Biochemist: A lone phenylalanine stands among the leucines and charged residues of this site. The target is a gammaproteobacterial antitoxin Xre-like helix-turn-helix domain-containing protein: MQALAQLDPKTVLSKALLNAGKDLGLTQAEVGAVIGRNRTRLRDGIDPASKEGELALLLIRLHRSLFALTGGQGPDMKHFMATPNHLSLGVPKEQIGSVQGLVKMVNLLDGLRGKI

The starting binder is a nanobody: QVQLQESGGGLVQAGGSLRLSCAASGYTDGIIDMAWYRQAPGKEREFVAAIDFTGNTEYADSVKGRFTISRDNAKNTVYLQMNSLKPEDTAVYYCAAYRITRSSLKDYWGQGTQVTVSS

Predicted complex (target, then binder):
């Protein structure tokens, strides 16, 4: 949007969220369920300080940590999300449906990147 | 915090080319999206191009097909290749970075570099 010449954090966040969902192989309905927003409003900007924004930041972090771990290989990211994982003790795509599962997944992936 | 330094601006004839660079430093987490903005005298700052952590790009309509944004993650540097330059491209060009962490989104800005396109 050219009318938003100065950066709007809400727009940056919503774009990053939609890109994360696409790369992870999540439908927009699934992304919406993770952050508590209807899929038809995912493009409407998301306040980073809101509850929806907090959850969006976590999903974006999950995506970017997994991107780093897989070397940016889209099929590998989608496979990881859809496949039972012995470290997380479940299917990541299903586990992120709760706040506790999302946080645990982010912690797992960040730990693998940060040389726990 | 993140510090940004633009370079590569200058005077060029219409139809010519320039390549801008923006080097990012002062961060320890490599999850940063980068963008270029520009501001002509008497006008508001406007979006030019963006590249996210994964390499996805976006361009303003006025520059699409003429400008190319790219990044070198090893050097923490983003580039803006500007071809087929026009007098209306004359502006101060600013680099912006968006550091997205698990708990925050923060923006950082460079000092700007002047691009002048003579007719």
């Amino acid at each position: 949007m050219q009318a938003l010449a100065q950066l709007d954090p809400k727009t940056v966040l919503s774009k990053a969220l939609l890109n994360a969902g696409k790369d992870l192989g999540l439908t927009q309905a699934e992304v919406g369920a993770v952050i508590g927003r209807n899929r038809t409003r995912l493009r409407d900007g998301i306040d980073p300080a809101s509850k929806e924004g907090e959850l969006a930041l976590l999903l974006i972090r999950l995506h970017r940590s997994l991107f780093a771990l897989t070397g940016g290989q889209g099929p590998d990211m989608k496979h990881f999300m859809a496949t039972p994982n012995h470290l997380s003790l479940g299917v990541p795509k299903e586990q992120i449906g709760s706040v506790q599962g999302l946080v645990k997944m982010v912690n797992l992936l960040d730990g693998l990147r940060g040389k726990i | 915090q993140v510090q940004l330094q633009e370079s590569g601006g200058g005077l060029v004839q219409a139809g010519g080319s320039l390549r801008l660079s923006c080097a990012a430093s002062g961060y320890t987490d490599g999850i940063i999206d980068m963008a270029w903005y520009r501001q002509a005298p008497g006008k508001e700052r406007e979006f030019v191009a963006a590249i996210d952590f994964t390499g996805n790009t976006e361009y303003a309509d006025s520059v699409k097909g003429r400008f190319t944004i790219s990044r070198d993650n090893a050097k923490n540097t983003v580039y803006l290749q500007m071809n087929s330059l026009k007098p209306e491209d004359t502006a101060v060009y600013y680099c912006a970075a968006y550091r997205i962490t698990r708990s925050s989104l923060k923006d950082y800005w460079g000092q700007g570099t002047q691009v002048t396109v003579s007719s």

How do they meet?

Structural biologist: Every structure and shift in binding here is computed, with no measurement behind it. Numbering is sequential along each chain, not by an antibody scheme. The binder's Asp29 in CDR1 pairs with target Arg61, Phe53 in CDR2 rests against target Arg64 and Phe67, and Ile100 in CDR3 meets target Leu57 and Ile60.

Biochemist: The first candidate changes the binder's Ser103 to Leu and Asp107 to Leu. What happens?

Structural biologist: Predicted binding is stronger, and both CDR3 changes are kept. Their own contacts don't explain it: position 103 still only grazes target Leu57, and 107 has no lasting partner. Elsewhere, binder Asp52 gains a salt bridge to target Lys15, while contacts with target Phe67 disappear.

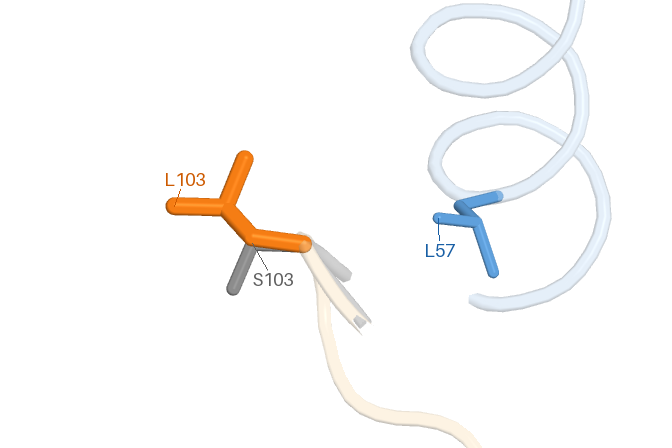
Ser103 to Leu beside target Leu57, with the old side chain gray, the new one orange and target residues blue. Each close-up shows one of several predicted models, with close polar atoms joined by dashes; the text counts only contacts that most of the models share.

Biochemist: What about Asp29 to Tyr with Phe53 to Gln?

Structural biologist: Predicted affinity is about level, so neither stays. Tyr29 trades salt bridges for packing and a backbone hydrogen bond with target Arg64. Gln53 hydrogen-bonds to target Asn19 but gives up the ring's broad contact, including target His63 and Arg64. Gains and losses may cancel.

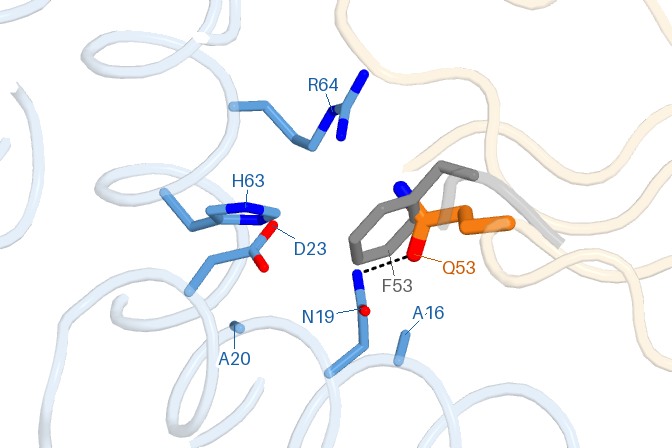
Phe53 to Gln near target Asn19, His63 and Arg64.

Biochemist: And Phe53 to Tyr, Thr101 to Val and Arg102 to Gly?

Structural biologist: The predicted effect is neutral, and the best design so far stands. Tyr53 adds a hydrogen bond to target His63, while Val101 has no stable contact. Gly102 loses arginine's links to target Asn107 and Asp110 but makes a backbone hydrogen bond with target Arg61.

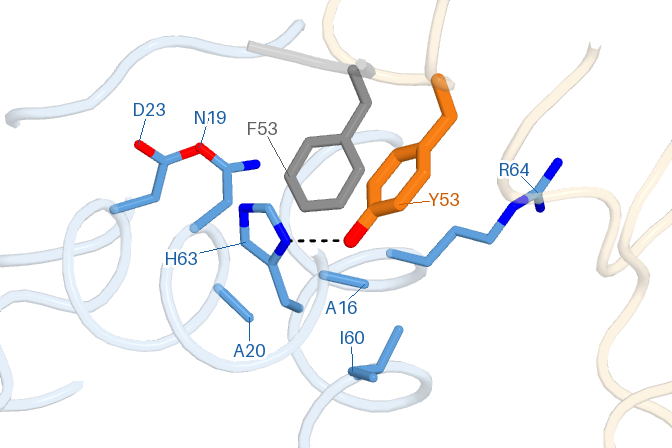
Phe53 to Tyr near target Ile60, His63 and Arg64.

Biochemist: How do Ala35 to Met, Arg102 to Tyr and Ser104 to Arg fare?

Structural biologist: They roughly tie in the prediction and are dropped. Met35 loses contact with target Leu7, Tyr102 gives up the salt bridge to target Asp110, and Arg104 only skims target Leu57. Binder Leu103 settles against target Glu54 and Leu58, perhaps compensating.

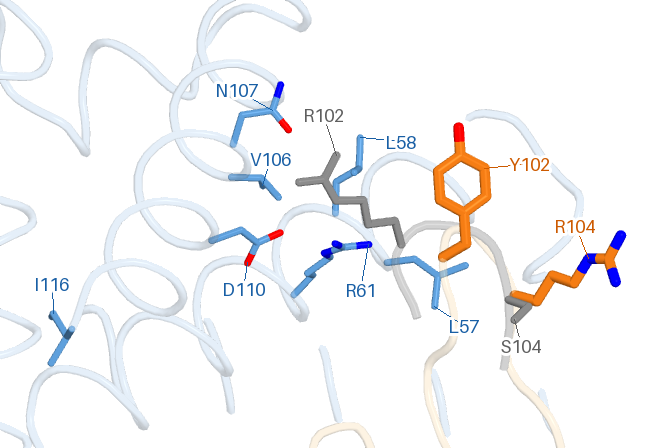
Arg102 to Tyr and Ser104 to Arg near target Leu57, Arg61 and Asp110.

Biochemist: What follows from Tyr98 to Asp, Ile100 to Val and Leu103 to Val?

Structural biologist: Predicted affinity falls sharply. Tyr98 lies against target Leu7, Pro9 and Val12; Asp98 keeps only Val12 of these and pairs with target Arg64 as the binder shifts. A charge probably suits that nonpolar patch poorly, though the shortened side chains at 100 and 103 may share the blame.

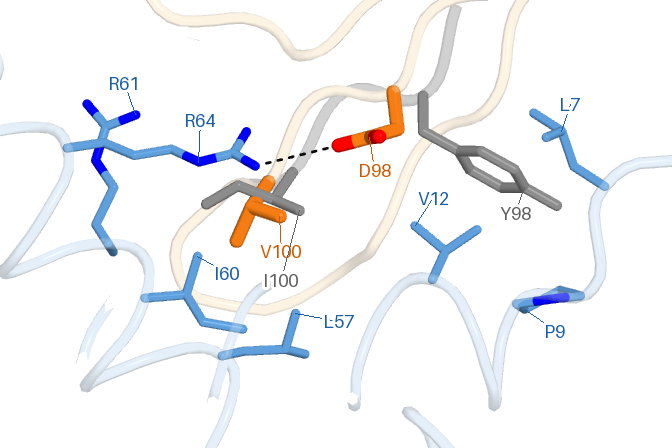
Ile100 to Val and Tyr98 to Asp near target Pro9, Val12, Ile60 and Arg64.

Biochemist: And Asp52 to Gln with Tyr98 to Met?

Structural biologist: Predicted binding is much weaker. Gln52 keeps the hydrogen bond to target Asn19 but loses the salt bridge to Lys15. Met98 reaches target Val12 while letting go of Leu7 and Pro9, suggesting that a ring covers this patch better.

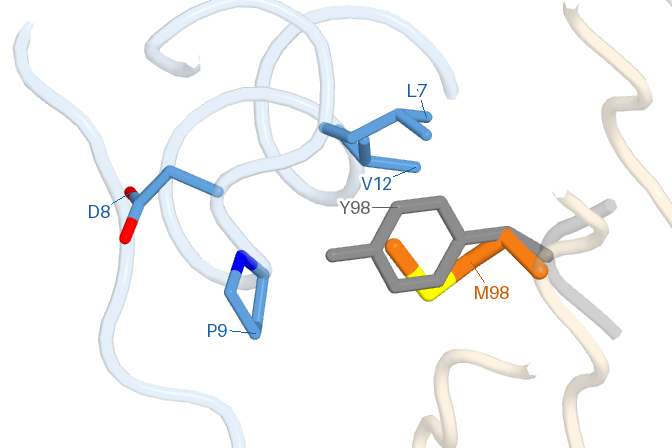
Tyr98 to Met near target Leu7, Pro9 and Val12.

Biochemist: Suppose Asp29 to Tyr comes with Phe53 to Glu?

Structural biologist: Predicted affinity hardly moves, and neither is adopted. Tyr29 replaces salt bridges with hydrogen bonds and packing at target Arg61 and Arg113. Glu53 hydrogen-bonds to target Asn19 but leaves His63. The target's arginines seem to accept a polar ring as well as an acid.

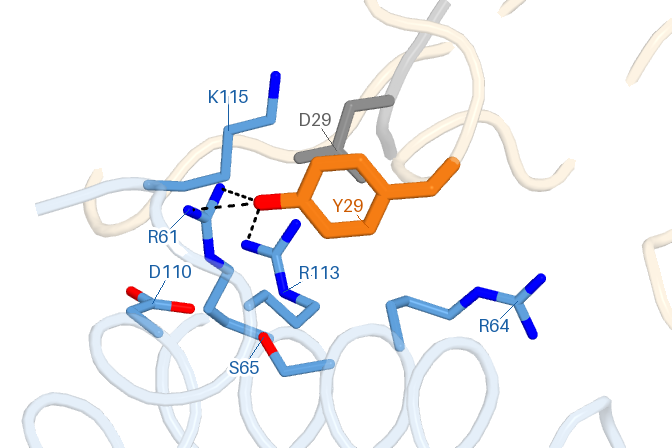
Asp29 to Tyr near target Arg61, Arg64 and Arg113.

Biochemist: What about Asp33 to Leu, Glu58 to Gln and Tyr98 to Phe?

Structural biologist: This candidate comes out ahead in the prediction and becomes the best design so far. Leu33 exchanges a salt bridge with target Lys15 for contact with Leu7, while Gln58 makes only glancing contacts. Phe98 keeps target Pro9 and Val12 but loses the hydrogen bond to Leu7's backbone. The binder's framework takes over: Tyr37 bonds to that backbone, and Phe47 leans against the same leucine. A less polar surface plausibly suits this patch, though no change is isolated.

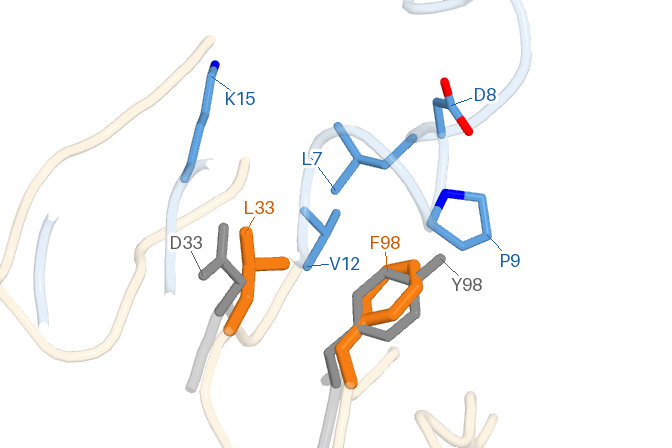
Tyr98 to Phe and Asp33 to Leu near target Leu7, Pro9, Val12 and Lys15.

Biochemist: Next, Asp29 to Glu, Thr101 to Trp and Leu105 to Trp?

Structural biologist: The predicted effect is strongly negative. Glu29 adds a salt bridge to target Arg64, but Trp101 merely brushes target Leu57, and Trp105 retains target Pro9 while losing Pro48. Binder Phe47 also leaves target Leu7. The bulky rings may fit poorly.

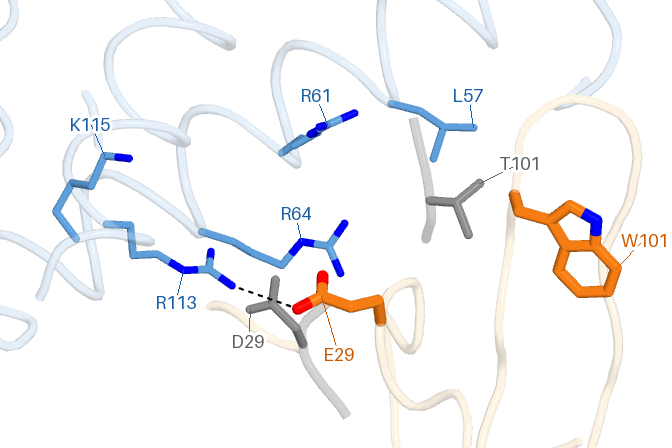
Asp29 to Glu and Thr101 to Trp near target Leu57, Arg64 and Arg113.

Biochemist: And Leu33 to Ala, Arg102 to Trp and Leu103 to Gly?

Structural biologist: That comes out far behind in the prediction. Ala33 no longer reaches target Leu7, and Trp102 stays against target Leu58 without the hydrogen bond to Asn107. Position 103 makes little contact either way, though glycine might loosen the loop.

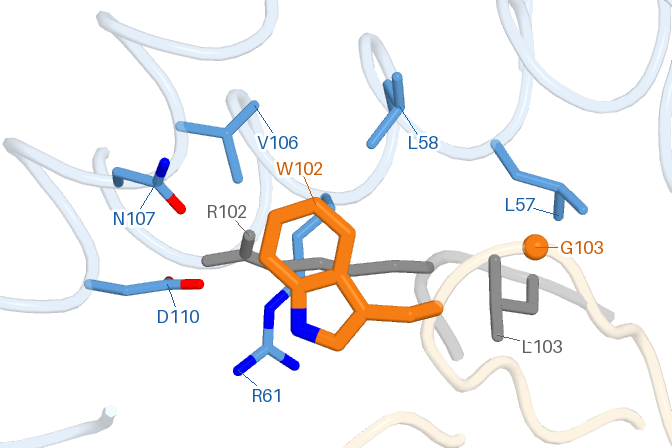
Arg102 to Trp and Leu103 to Gly near target Leu57, Leu58 and Asn107.

Biochemist: How about Phe53 to Tyr with Phe98 to Trp?

Structural biologist: Predicted binding is weaker. Tyr53 gains a hydrogen bond to target His63 and Trp98 reaches target Leu7, but binder Tyr37 and Phe47 lose their hold on that leucine. The larger ring may displace these framework contacts.

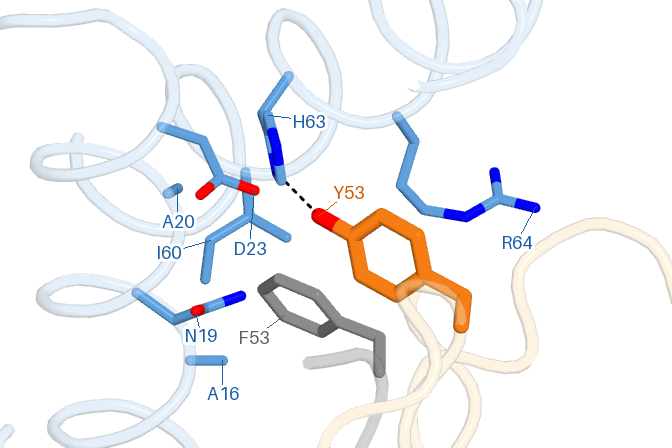
Phe53 to Tyr near target Asn19, His63 and Arg64.

Biochemist: And Phe53 to Tyr, Asn56 to Ile and Thr101 to Val?

Structural biologist: Predicted affinity rises, and all three carry forward. Tyr53 keeps the ring against target His63 and Arg64, hydrogen-bonds to that histidine and reaches target Ile60. Ile56 only skirts target Asn19, and Val101 has no steady partner. Tyrosine offers the clearest explanation, but earlier candidates containing it don't improve, so its companions likely matter.

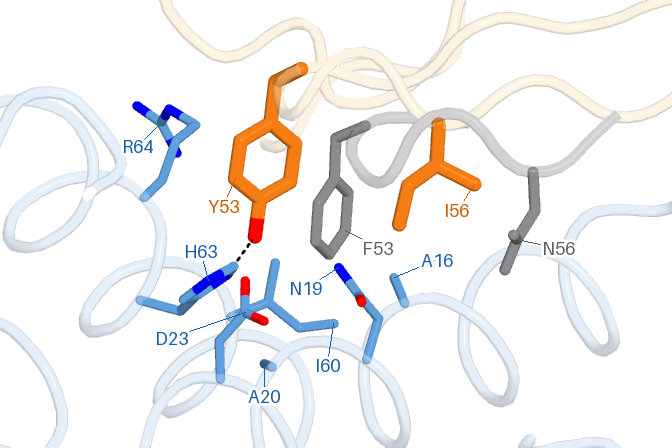
Phe53 to Tyr and Asn56 to Ile near target Asn19, Ile60, His63 and Arg64.

Biochemist: What do Tyr53 to His, Ile100 to Val and Leu103 to Val do?

Structural biologist: They make predicted binding far weaker. His53 retains only target Arg64, and Val100 also loses target Ile60, while Val103 keeps leucine's partners, target Glu54 and Leu58. Smaller side chains seem to leave the surface around target Ile60 poorly covered.

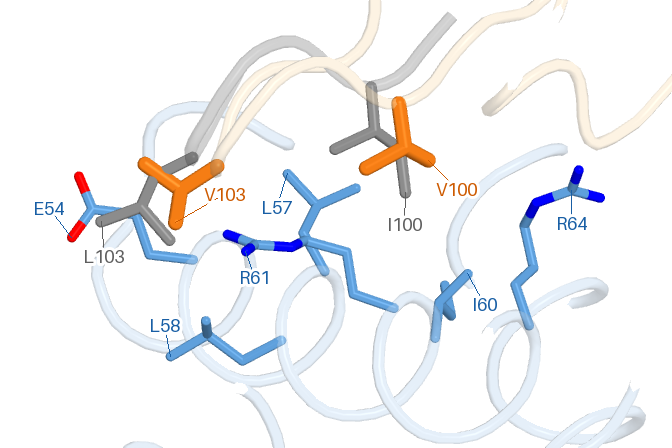
Leu103 to Val and Ile100 to Val near target Glu54, Leu57, Leu58 and Ile60.

Biochemist: Then Tyr53 to Ser, Thr54 to Asn and Leu103 to Ile?

Structural biologist: Predicted affinity falls steeply. Ser53 loses the ring's packing and hydrogen bond, and Asn54 leaves target Phe67 to bond with Asn19. Ile103 keeps the same partners, which points toward the CDR2 changes as the likelier cause.

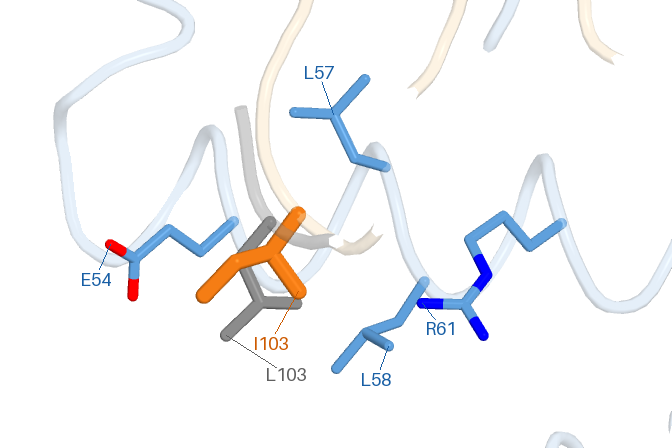
Leu103 to Ile near target Glu54 and Leu58.

Biochemist: What about Thr54 to Val, Gln58 to Glu and Arg102 to Ile?

Structural biologist: The predicted effect is negative. Val54 still meets target Phe67, Glu58 turns a hydrogen bond with target Lys15 into a salt bridge, and Ile102 preserves the backbone bond with target Arg61. Those contacts don't explain the decline, although binder Leu33 does lose target Val12.

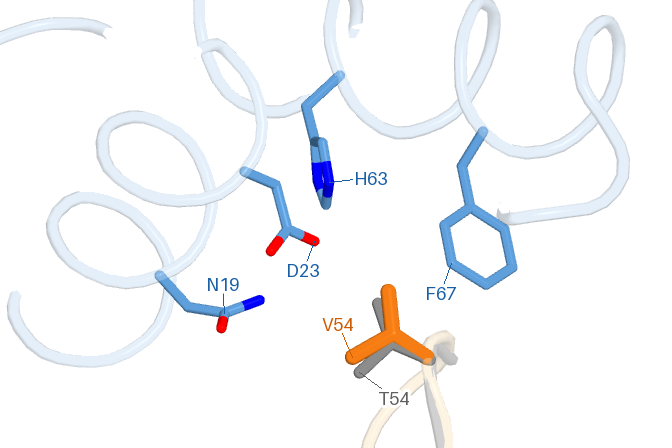
Thr54 to Val near target Asn19 and Phe67.

Biochemist: And Thr54 to Val with Ser104 to Thr?

Structural biologist: This pair comes out behind in the prediction. Val54 stays against target Phe67, Thr104 remains at the fringe of target Leu57, and binder Leu33 again loses target Val12. The shared valine hints that threonine's hydroxyl is useful at 54, without proving it.

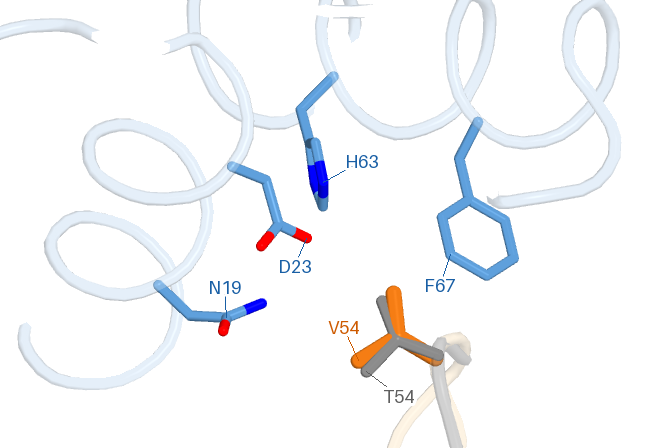
Thr54 to Val near target Asp23, His63 and Phe67.

Biochemist: How does Gly30 to Asp with Tyr53 to His compare?

Structural biologist: Predicted binding is much weaker. Asp30 gains a salt bridge to target Lys115, but His53 loses target Ile60 and His63. Binder Asp29 also parts from target Arg64, and binder Thr54 from target Phe67. Histidine again looks a poor substitute, though losing glycine's flexibility could contribute.

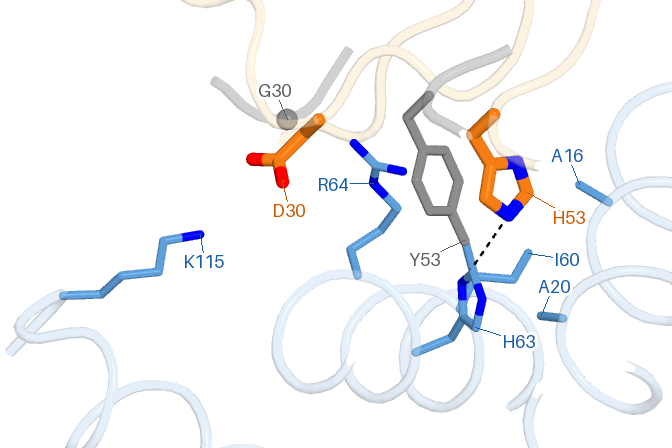
Tyr53 to His and Gly30 to Asp near target Ile60, His63, Arg64 and Lys115.

Biochemist: And Leu33 to Asp with Tyr53 to Phe?

Structural biologist: Predicted affinity falls a long way. Both restore starting residues: Asp33 scarcely reaches target Val12, where leucine sits snugly, and Phe53 gains target Phe67 but loses Ile60 and the hydrogen bond to His63. Either reversal, or both, could be responsible.

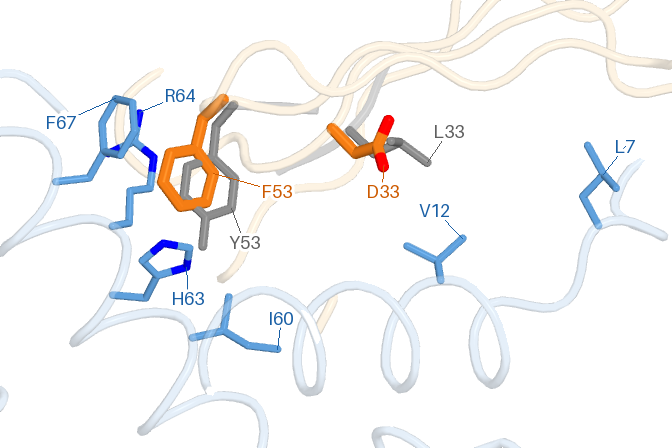
Tyr53 to Phe and Leu33 to Asp near target Val12, Ile60, His63 and Phe67.

Biochemist: Which design is best overall?

Structural biologist: The one combining Asp33 to Leu, Phe53 to Tyr, Asn56 to Ile, Glu58 to Gln, Tyr98 to Phe, Thr101 to Val, Ser103 to Leu and Asp107 to Leu. Its predicted binding is far stronger than the starting design's, and its interface is modelled with confidence. Its sequence is: QVQLQESGGGLVQAGGSLRLSCAASGYTDGIILMAWYRQAPGKEREFVAAIDYTGITQYADSVKGRFTISRDNAKNTVYLQMNSLKPEDTAVYYCAAFRIVRLSLKLYWGQGTQVTVSS

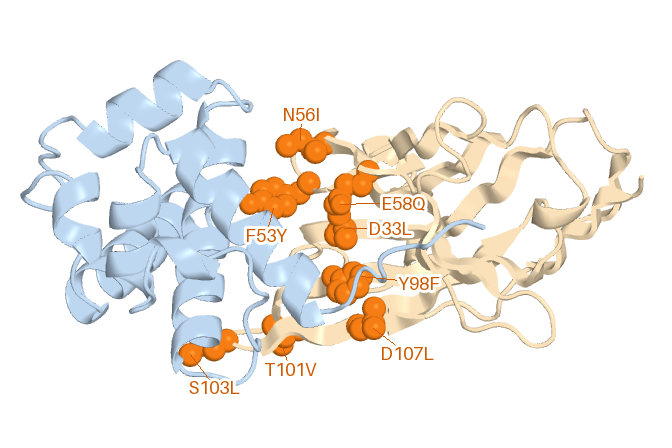
The final complex, with the target pale blue, the binder pale orange and side chains that differ from the start as orange spheres.

Biochemist: So what does this target want from a binder?

Structural biologist: The predictions favor nonpolar cover for target Leu7, Pro9 and Val12, supplied by binder Leu33, Phe47, Phe98 and Leu105, with Tyr37 bonding to the target's backbone. They favor tyrosine at binder position 53, which both packs and hydrogen-bonds at target His63, and threonine at 54 beside target Phe67. The binder's aliphatic Ile100 and Leu103 cover the target helix from Glu54 to Arg61, while its acidic Asp29 meets target Arg64, Arg113 and Lys115.

Because the changes come in groups, what to avoid is an inference: histidine or serine at binder position 53, alanine or aspartate at 33, valine at 54 or 100, losing or enlarging the ring at 98, and tryptophans at 101 and 105 together. An extra salt bridge does not reliably raise predicted affinity when packing is lost elsewhere.